Engineer: The target is a PIN domain-containing protein from the Patescibacteria group: MRIFVDSDVVVSSFLSQLGAAHFLLSITSIQIFISSLSKKGLETVIKRLGIGSDMLTTLIKNNLEVAILSESLSEIKESFKQYVLDENDAHILAGAKAAKANFLITYNVKDFKIEKIKQDLGILALTPGNFLQYLRSIE

The starting antibody Fv, with heavy (H:) and light (L:) chains each numbered sequentially, is: VH: QVQLVQSGAEVKKPGSSVKVSCKASGYTITDDQIHWVRQAPGQGLEWIGVIAPLYDKTAYNQKFKGRATITADKSTSTAYMELSSLRSEDTAVYYCARAGFFSGEYLYGLDVWGQGTLVTVSS VL: QIQLTQSPSSLSASVGDRVTITCSASSSVLYIYWYQQKPGKAPKAWIYKTSNLESGVPSRFSGSGSGTDYTLTISSLQPEDFATYYCQQLRSDIYTFGGGTKVEIK

Here is the predicted structure of the unmutated complex.
Amino acid sequence: MRIFVDSDVVVSSFLSQLGAAHFLLSITSIQIFISSLSKKGLETVIKRLGIGSDMLTTLIKNNLEVAILSESLSEIKESFKQYVLDENDAHILAGAKAAKANFLITYNVKDFKIEKIKQDLGILALTPGNFLQYLRSIE
Amino acid sequence: QVQLVQSGAEVKKPGSSVKVSCKASGYTITDDQIHWVRQAPGQGLEWIGVIAPLYDKTAYNQKFKGRATITADKSTSTAYMELSSLRSEDTAVYYCARAGFFSGEYLYGLDVWGQGTLVTVSS
Amino acid sequence: QIQLTQSPSSLSASVGDRVTITCSASSSVLYIYWYQQKPGKAPKAWIYKTSNLESGVPSRFSGSGSGTDYTLTISSLQPEDFATYYCQQLRSDIYTFGGGTKVEIK
Repeated sequence: MRIFVDSDVVVSSFLSQLGAAHFLLSITSIQIFISSLSKKGLETVIKRLGIGSDMLTTLIKNNLEVAILSESLSEIKESFKQYVLDENDAHILAGAKAAKANFLITYNVKDFKIEKIKQDLGILALTPGNFLQYLRSIE
Repeated sequence: QVQLVQSGAEVKKPGSSVKVSCKASGYTITDDQIHWVRQAPGQGLEWIGVIAPLYDKTAYNQKFKGRATITADKSTSTAYMELSSLRSEDTAVYYCARAGFFSGEYLYGLDVWGQGTLVTVSS
Repeated sequence: QIQLTQSPSSLSASVGDRVTITCSASSSVLYIYWYQQKPGKAPKAWIYKTSNLESGVPSRFSGSGSGTDYTLTISSLQPEDFATYYCQQLRSDIYTFGGGTKVEIK
């Protein structure tokens, strides 16, 4: 099972070790992806928040895989803008597709055209909590 | 609808303990965190601690470590906060509140509050 | 842990006035949450994730800010806005509240 996590999920995992995001990112039986572009954005956000850069490096090394996005931002926007309300979020779908993800995990589900993503790409967009509930239902 | 209903007011002597209950309804208690917050008369809100009932993990305000114990009983959908070695300055209204673990739009905001439980500590 | 300083601790304003409450964090936070509390009542969730109004909150309320400095603004104060307002943040599972701002109508 392959999941792609939005950067808000990674940031949330640093804010609360008792929350769904932290628990999700600790699961070792699934492959958890971020993109190379998401990684760069995360480095900026954690610096602004005063979170140690070693926390992100450790998380990536131990728990995440990085899907490489080699297309330009304009190419990504052109290919994926139809799936998002803000074309600046198009790279999230590009990352999920590059990772061959079954699921896109985000707290901002409303920012995505979830029915079109499911229909066209076969990807299910869920919050961390809803995904954990799904995992419990299939055990 | 989601509700948190707390146990009734208590009068306690210094040195004793109190255990306040918080019954959750309208959702599955293991889906979210339960927090405890108190408010002394005429004072502000003071966070005591949290339990995530899904994996029975807790965190506490340093001020209350050693005195506060937060637990949950999943079978009855009830969380508890016990405060020991009570003093007169522990006189307060004690609230339980839900923070979203499952409903992540709030990102751990305290979206539902119990009605409060007055605990009076007097000799 | 992060400390929140609310200012002012209390204020008195007339109906129709613009009211601004500040919440300053001791270090950078991602989001601030706001709660309204009326005397004898439990707090109510009011603004979540800095700027999002809870269901049923009048549009005269707004929240803004980033980093260490956050505000709650009431554009035109109404009699029902008499309450105490608390800001809150979380980091590493530790929740902290500001000291509160009491808004009195006069």

Analyst: All structures and binding outcomes here are computed predictions, not measurements.

Engineer: Does H:Ala52 to Asn improve recognition of the target?

Analyst: Yes, predicted recognition improves greatly. In CDR-H2, alanine only grazes target Leu18, whereas asparagine hydrogen-bonds to its backbone, so the longer reach probably helps. H:Tyr108 also gains contact with target Ser12. This becomes the parent for the next step.

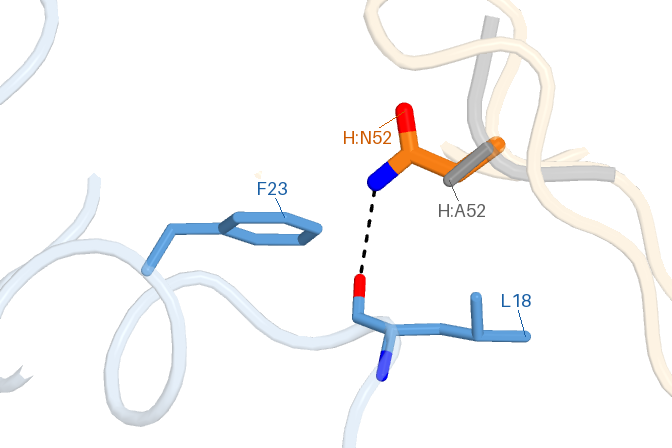
H:Ala52 to Asn, with the old side chain gray, the new one orange, and target Leu18 and Phe23 blue. Only one of the repeated predictions is pictured each time, with dashes for its possible hydrogen bonds; the discussion ignores those that don't recur across predictions.

Engineer: Is binding gained or reduced with L:Lys49 to Leu?

Analyst: Predicted binding is sharply reduced, so lysine stays. Despite the like charge of target Lys110 nearby, this CDR-L2 lysine hydrogen-bonds to target Asn108 and the Tyr107 backbone. Leucine's side chain cannot, and finds no lasting contact.

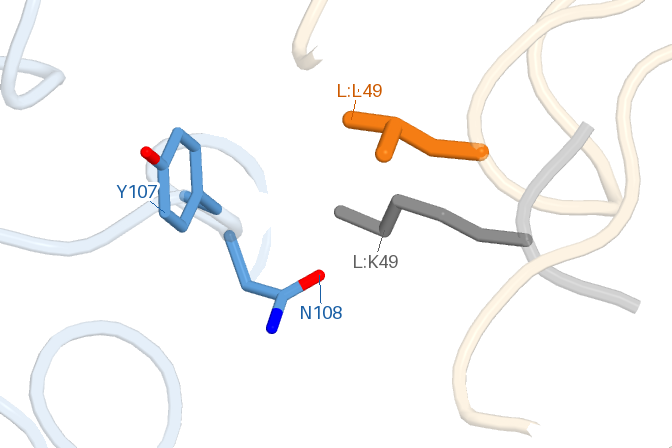
L:Lys49 to Leu beside target Tyr107 and Asn108.

Engineer: How does H:Glu105 to Tyr affect the bound state?

Analyst: The modelled complex is strongly destabilised, and the parent stands. This CDR-H3 glutamate rests against target Tyr107, salt-bridges Lys110 and hydrogen-bonds to the Val109 and Lys110 backbone. Tyrosine cannot be placed reliably, leaving the cause uncertain.

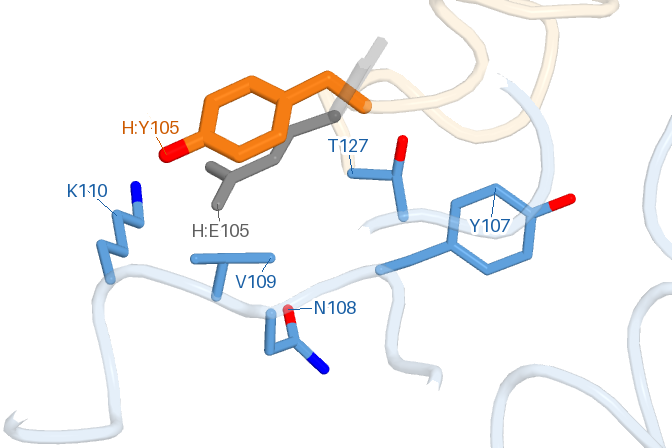
H:Glu105 to Tyr near target Tyr107, Val109 and Lys110.

Engineer: How does the H:Glu105 to Thr substitution alter the interaction?

Analyst: It leaves the predicted interaction about the same and is not kept. Threonine gives up the salt bridge and backbone bonds, merely brushing target Tyr107 and Thr127. Those polar bonds apparently add little overall, perhaps because burying a charge is costly.

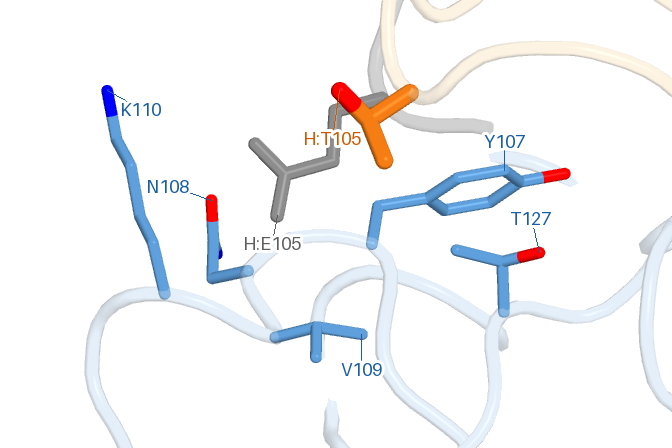
H:Glu105 to Thr near target Tyr107, Lys110 and Thr127.

Engineer: Any binding penalty from H:Phe101 to Tyr together with L:Leu30 to Arg?

Analyst: Yes, a large predicted penalty, so both are dropped. In CDR-H3, phenylalanine covers target Gly19, Ala20, Phe23 and Leu132; in CDR-L1, leucine meets target Leu15. Neither replacement has a dependable position. Added polarity may suit these nonpolar patches poorly, but the two effects cannot be separated here.

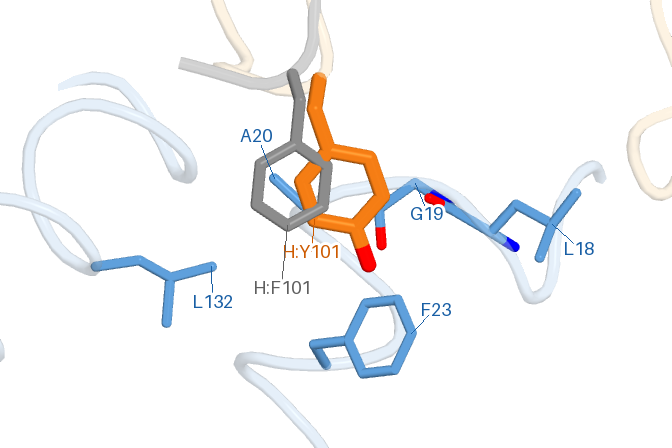
H:Phe101 to Tyr, overlaid on the parent's pose, with target Gly19, Ala20, Phe23 and Leu132.

Engineer: Does L:Asp93 to Asn improve recognition?

Analyst: No, predicted recognition worsens, and aspartate stays in CDR-L3. Asparagine preserves hydrogen bonds to target Leu15, Ser16 and Gln17 but loses the one to the Leu18 backbone, while H:Tyr108 loses contacts with target Ser12. Aspartate's two acceptor oxygens may fit this loop better.

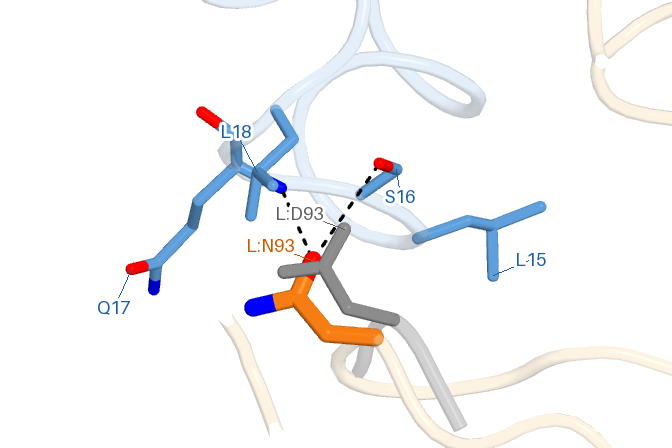
L:Asp93 to Asn beside target Leu15 through Leu18.

Engineer: Is binding gained or reduced with L:Leu30 to Tyr?

Analyst: Gained, in the prediction, making this the parent. Leucine reaches only target Leu15, while tyrosine spans Val11, Leu15 and Leu49. The broad ring probably covers this hydrophobic helical surface more fully.

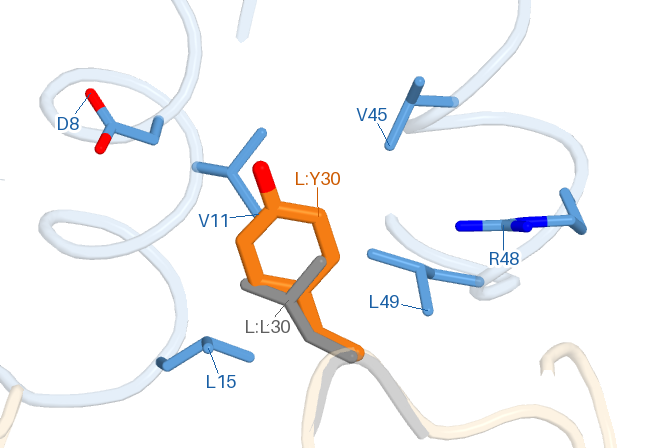
L:Leu30 to Tyr among target Val11, Leu15 and Leu49.

Engineer: What does L:Tyr30 to Arg do to the bound state?

Analyst: It is predicted to be greatly destabilised, so tyrosine remains. Arginine retains target Val11 and Leu15 and forms a salt bridge with Asp8, but loses Leu49. H:Asp31 also pairs with target Arg136. Hydrophobic coverage seems worth more here than the new charge pairs.

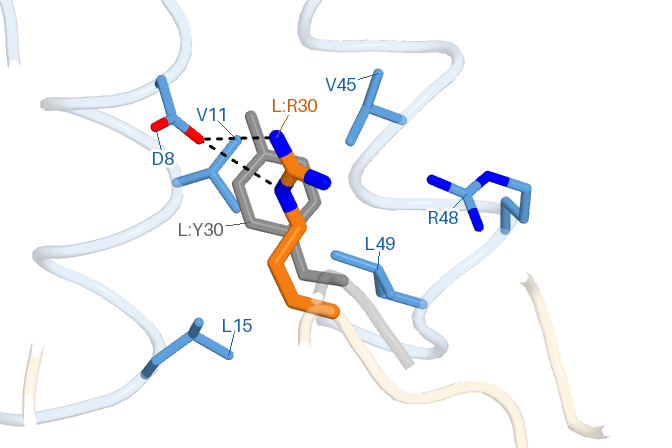
L:Tyr30 to Arg among target Asp8, Val11, Leu15 and Leu49.

Engineer: How does L:Tyr31 to Phe alter the interaction?

Analyst: The computed interaction is much diminished, and the parent stands. This CDR-L1 tyrosine only skims target Asp8 and Asn108. Phenylalanine instead lies against target Leu49, and L:Ser28 loses target Arg48. The hydroxyl appears important, though these contacts do not explain so large a drop.

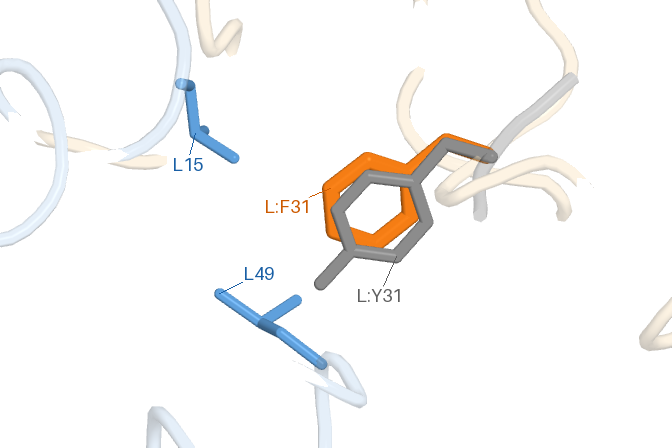
L:Tyr31 to Phe near target Leu15 and Leu49, with the parent overlaid on the new pose.

Engineer: Any penalty from L:Lys49 to Leu on the present parent?

Analyst: Essentially none is predicted, and no bonus either, so lysine stays. Leucine trades the hydrogen bonds to target Tyr107 and Asn108 for packing against Tyr107. That contact, absent last time, may compensate: a substitution's effect can depend on its parent.

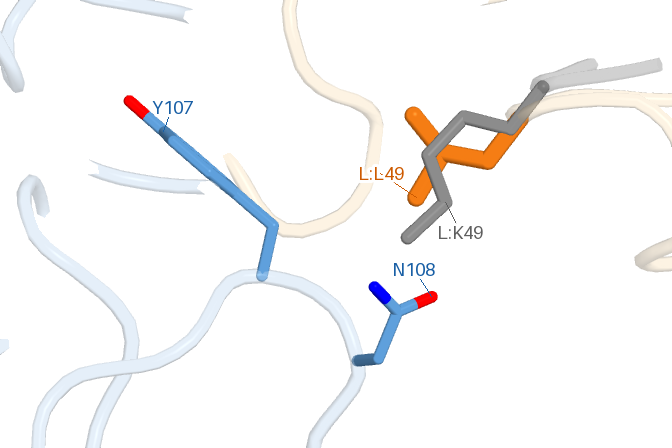
L:Lys49 to Leu with target Tyr107 and Asn108.

Engineer: Does H:Gln33 to Leu, combined with L:Leu90 to Val, improve recognition?

Analyst: Yes, modelled recognition improves, and both carry forward. In CDR-H1, leucine replaces a backbone hydrogen bond to target Leu18 with packing against that residue. In CDR-L3, valine stays marginal, grazing target Leu15 where leucine grazed Leu15 and Ser16. Elsewhere, H:Tyr108 gains target Leu15, and L:Tyr31 hydrogen-bonds to target Asp8. Neither substitution can be credited alone.

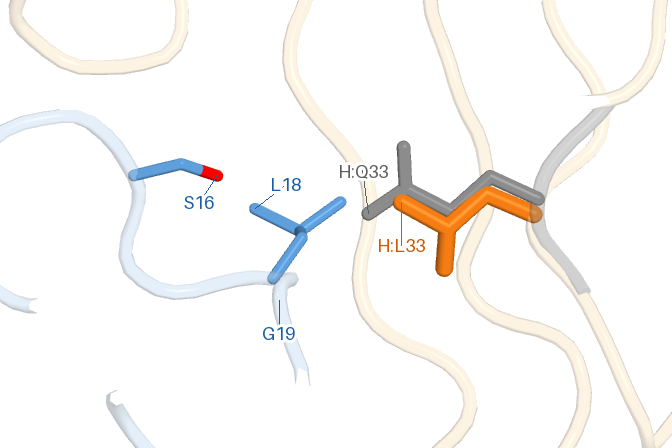
H:Gln33 to Leu beside target Ser16, Leu18 and Gly19.

Engineer: Is binding gained or reduced with H:Asn52 to Leu?

Analyst: Neither; expected binding is about unchanged, and asparagine remains. Leucine loses the backbone bond to target Leu18 but still lies against it and adds Phe23. Given the earlier gain over alanine, filling this space may matter more than polarity.

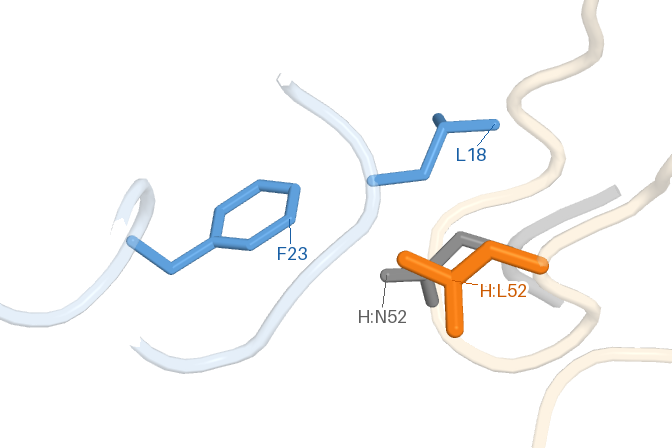
H:Asn52 to Leu beside target Leu18 and Phe23.

Engineer: How would you characterise the impact of H:Leu33 to Tyr?

Analyst: The predicted bound state is severely destabilised, so leucine stays. Tyrosine still touches target Leu18 and adds backbone bonds to Leu18 and Gly19. However, H:Asn52 and H:Tyr108 lose packing, and L:Tyr31 loses its bond to target Asp8. The larger ring may disturb the surrounding fit.

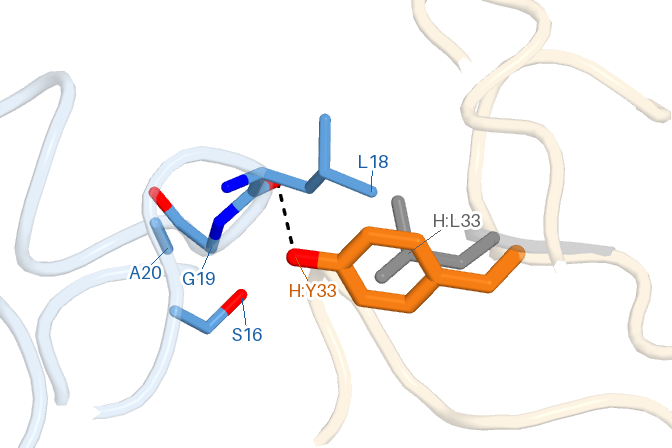
H:Leu33 to Tyr near target Leu18, Gly19 and Ala20.

Engineer: How do H:Tyr55 to Trp and H:Tyr108 to Arg together alter the interaction?

Analyst: It is greatly diminished in the prediction, and neither is kept. Either ring at H:55, in CDR-H2, meets target Phe23. In CDR-H3, arginine gives up tyrosine's hold on target Ser12, Leu15 and Ser16 without settling elsewhere. That is the likelier cause, though the pairing leaves it unproven.

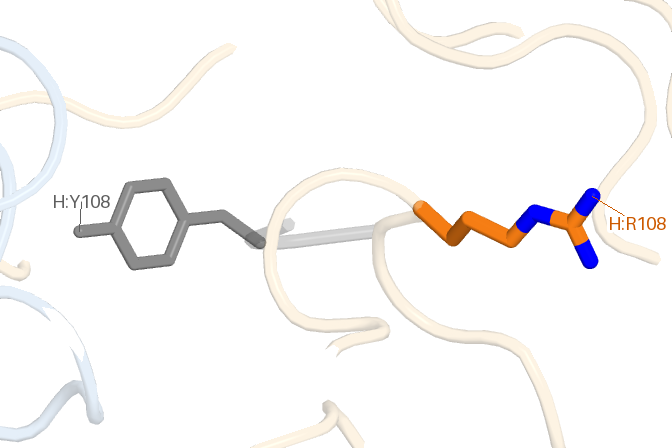
H:Tyr108 to Arg, with the parent overlaid on the new pose and no target residue close enough to draw.

Engineer: Any penalty from H:Phe102 to Asn with H:Glu105 to Tyr?

Analyst: Yes, a predicted penalty, so the parent stands. The CDR-H3 phenylalanine spans target Gly129, Leu132, Gln133 and Arg136; asparagine keeps only Gly129. Tyrosine loses glutamate's backbone bonds to target Val109 and Lys110 and just brushes Tyr107 and Val109. Either substitution could be responsible.

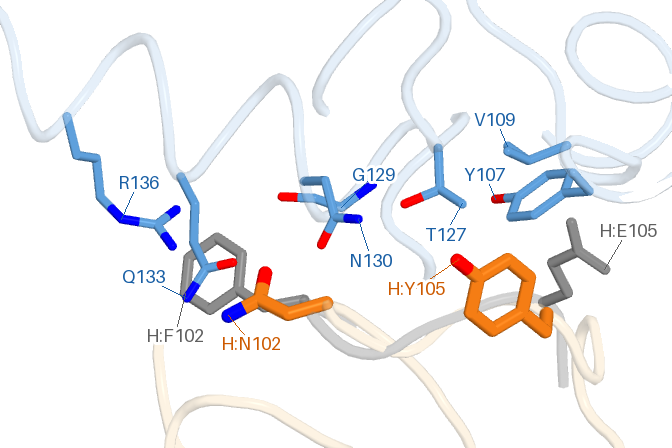
H:Phe102 to Asn and H:Glu105 to Tyr near target Tyr107, Val109, Gly129, Gln133 and Arg136.

Engineer: Does H:Tyr108 to Phe improve recognition?

Analyst: Yes, predicted recognition improves, and this becomes the parent. The ring still sits against target Ser12, Leu15 and Ser16, without the bond to the Ser12 backbone. That bond may not have repaid the cost of taking the hydroxyl out of water.

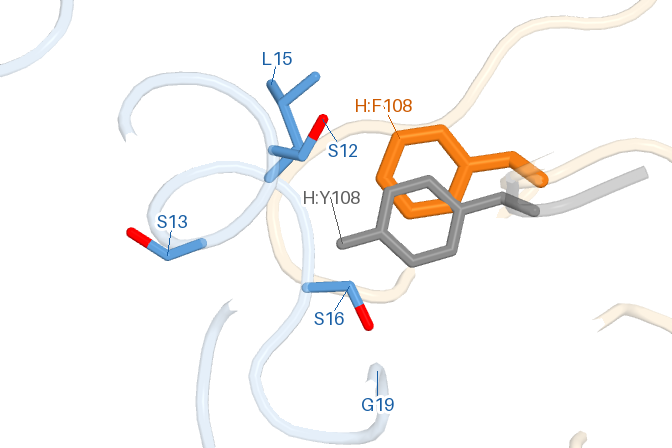
H:Tyr108 to Phe beside target Ser12, Leu15 and Ser16.

Engineer: Which design is best overall?

Analyst: The one carrying H:Leu33, H:Asn52, H:Phe108, L:Tyr30 and L:Val90. It is predicted to bind far better than the start, with a confidently modelled interface: VH: QVQLVQSGAEVKKPGSSVKVSCKASGYTITDDLIHWVRQAPGQGLEWIGVINPLYDKTAYNQKFKGRATITADKSTSTAYMELSSLRSEDTAVYYCARAGFFSGEYLFGLDVWGQGTLVTVSS VL: QIQLTQSPSSLSASVGDRVTITCSASSSVYYIYWYQQKPGKAPKAWIYKTSNLESGVPSRFSGSGSGTDYTLTISSLQPEDFATYYCQQVRSDIYTFGGGTKVEIK

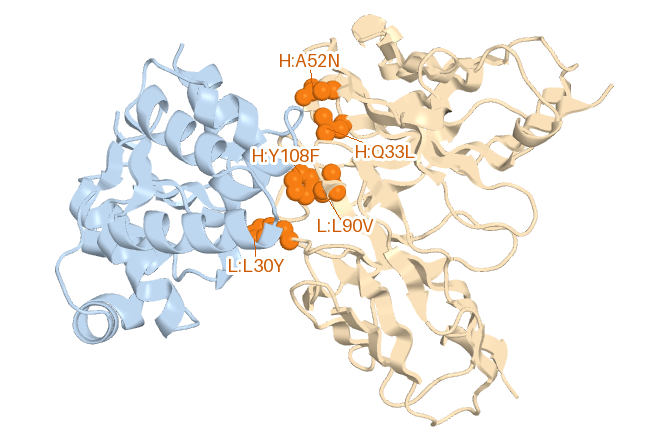
The final complex, with the target pale blue, the binder pale orange and side chains that differ from the start as orange spheres.

Engineer: What does this target want from a binder?

Analyst: The predictions favour well-fitted hydrophobic coverage, largely from aromatic rings: L:Tyr30 over target Val11, Leu15 and Leu49; H:Phe108 against target Ser12, Leu15 and Ser16; and H:Phe101 and H:Phe102 across target Phe23 and the helix around Leu132. Around target Leu18, they favour leucine at H:33, introduced alongside L:Val90, asparagine or leucine at H:52, and aspartate at L:93 to grip the loop's backbone.

They disfavour arginine at L:30 and probably H:108, tyrosine at H:33 or H:105, and removing the hydroxyl of L:Tyr31. H:105 tolerates glutamate or threonine, and lysine is the safer choice at L:49. Extra hydrogen bonds or salt bridges are not expected to help when they cost packing.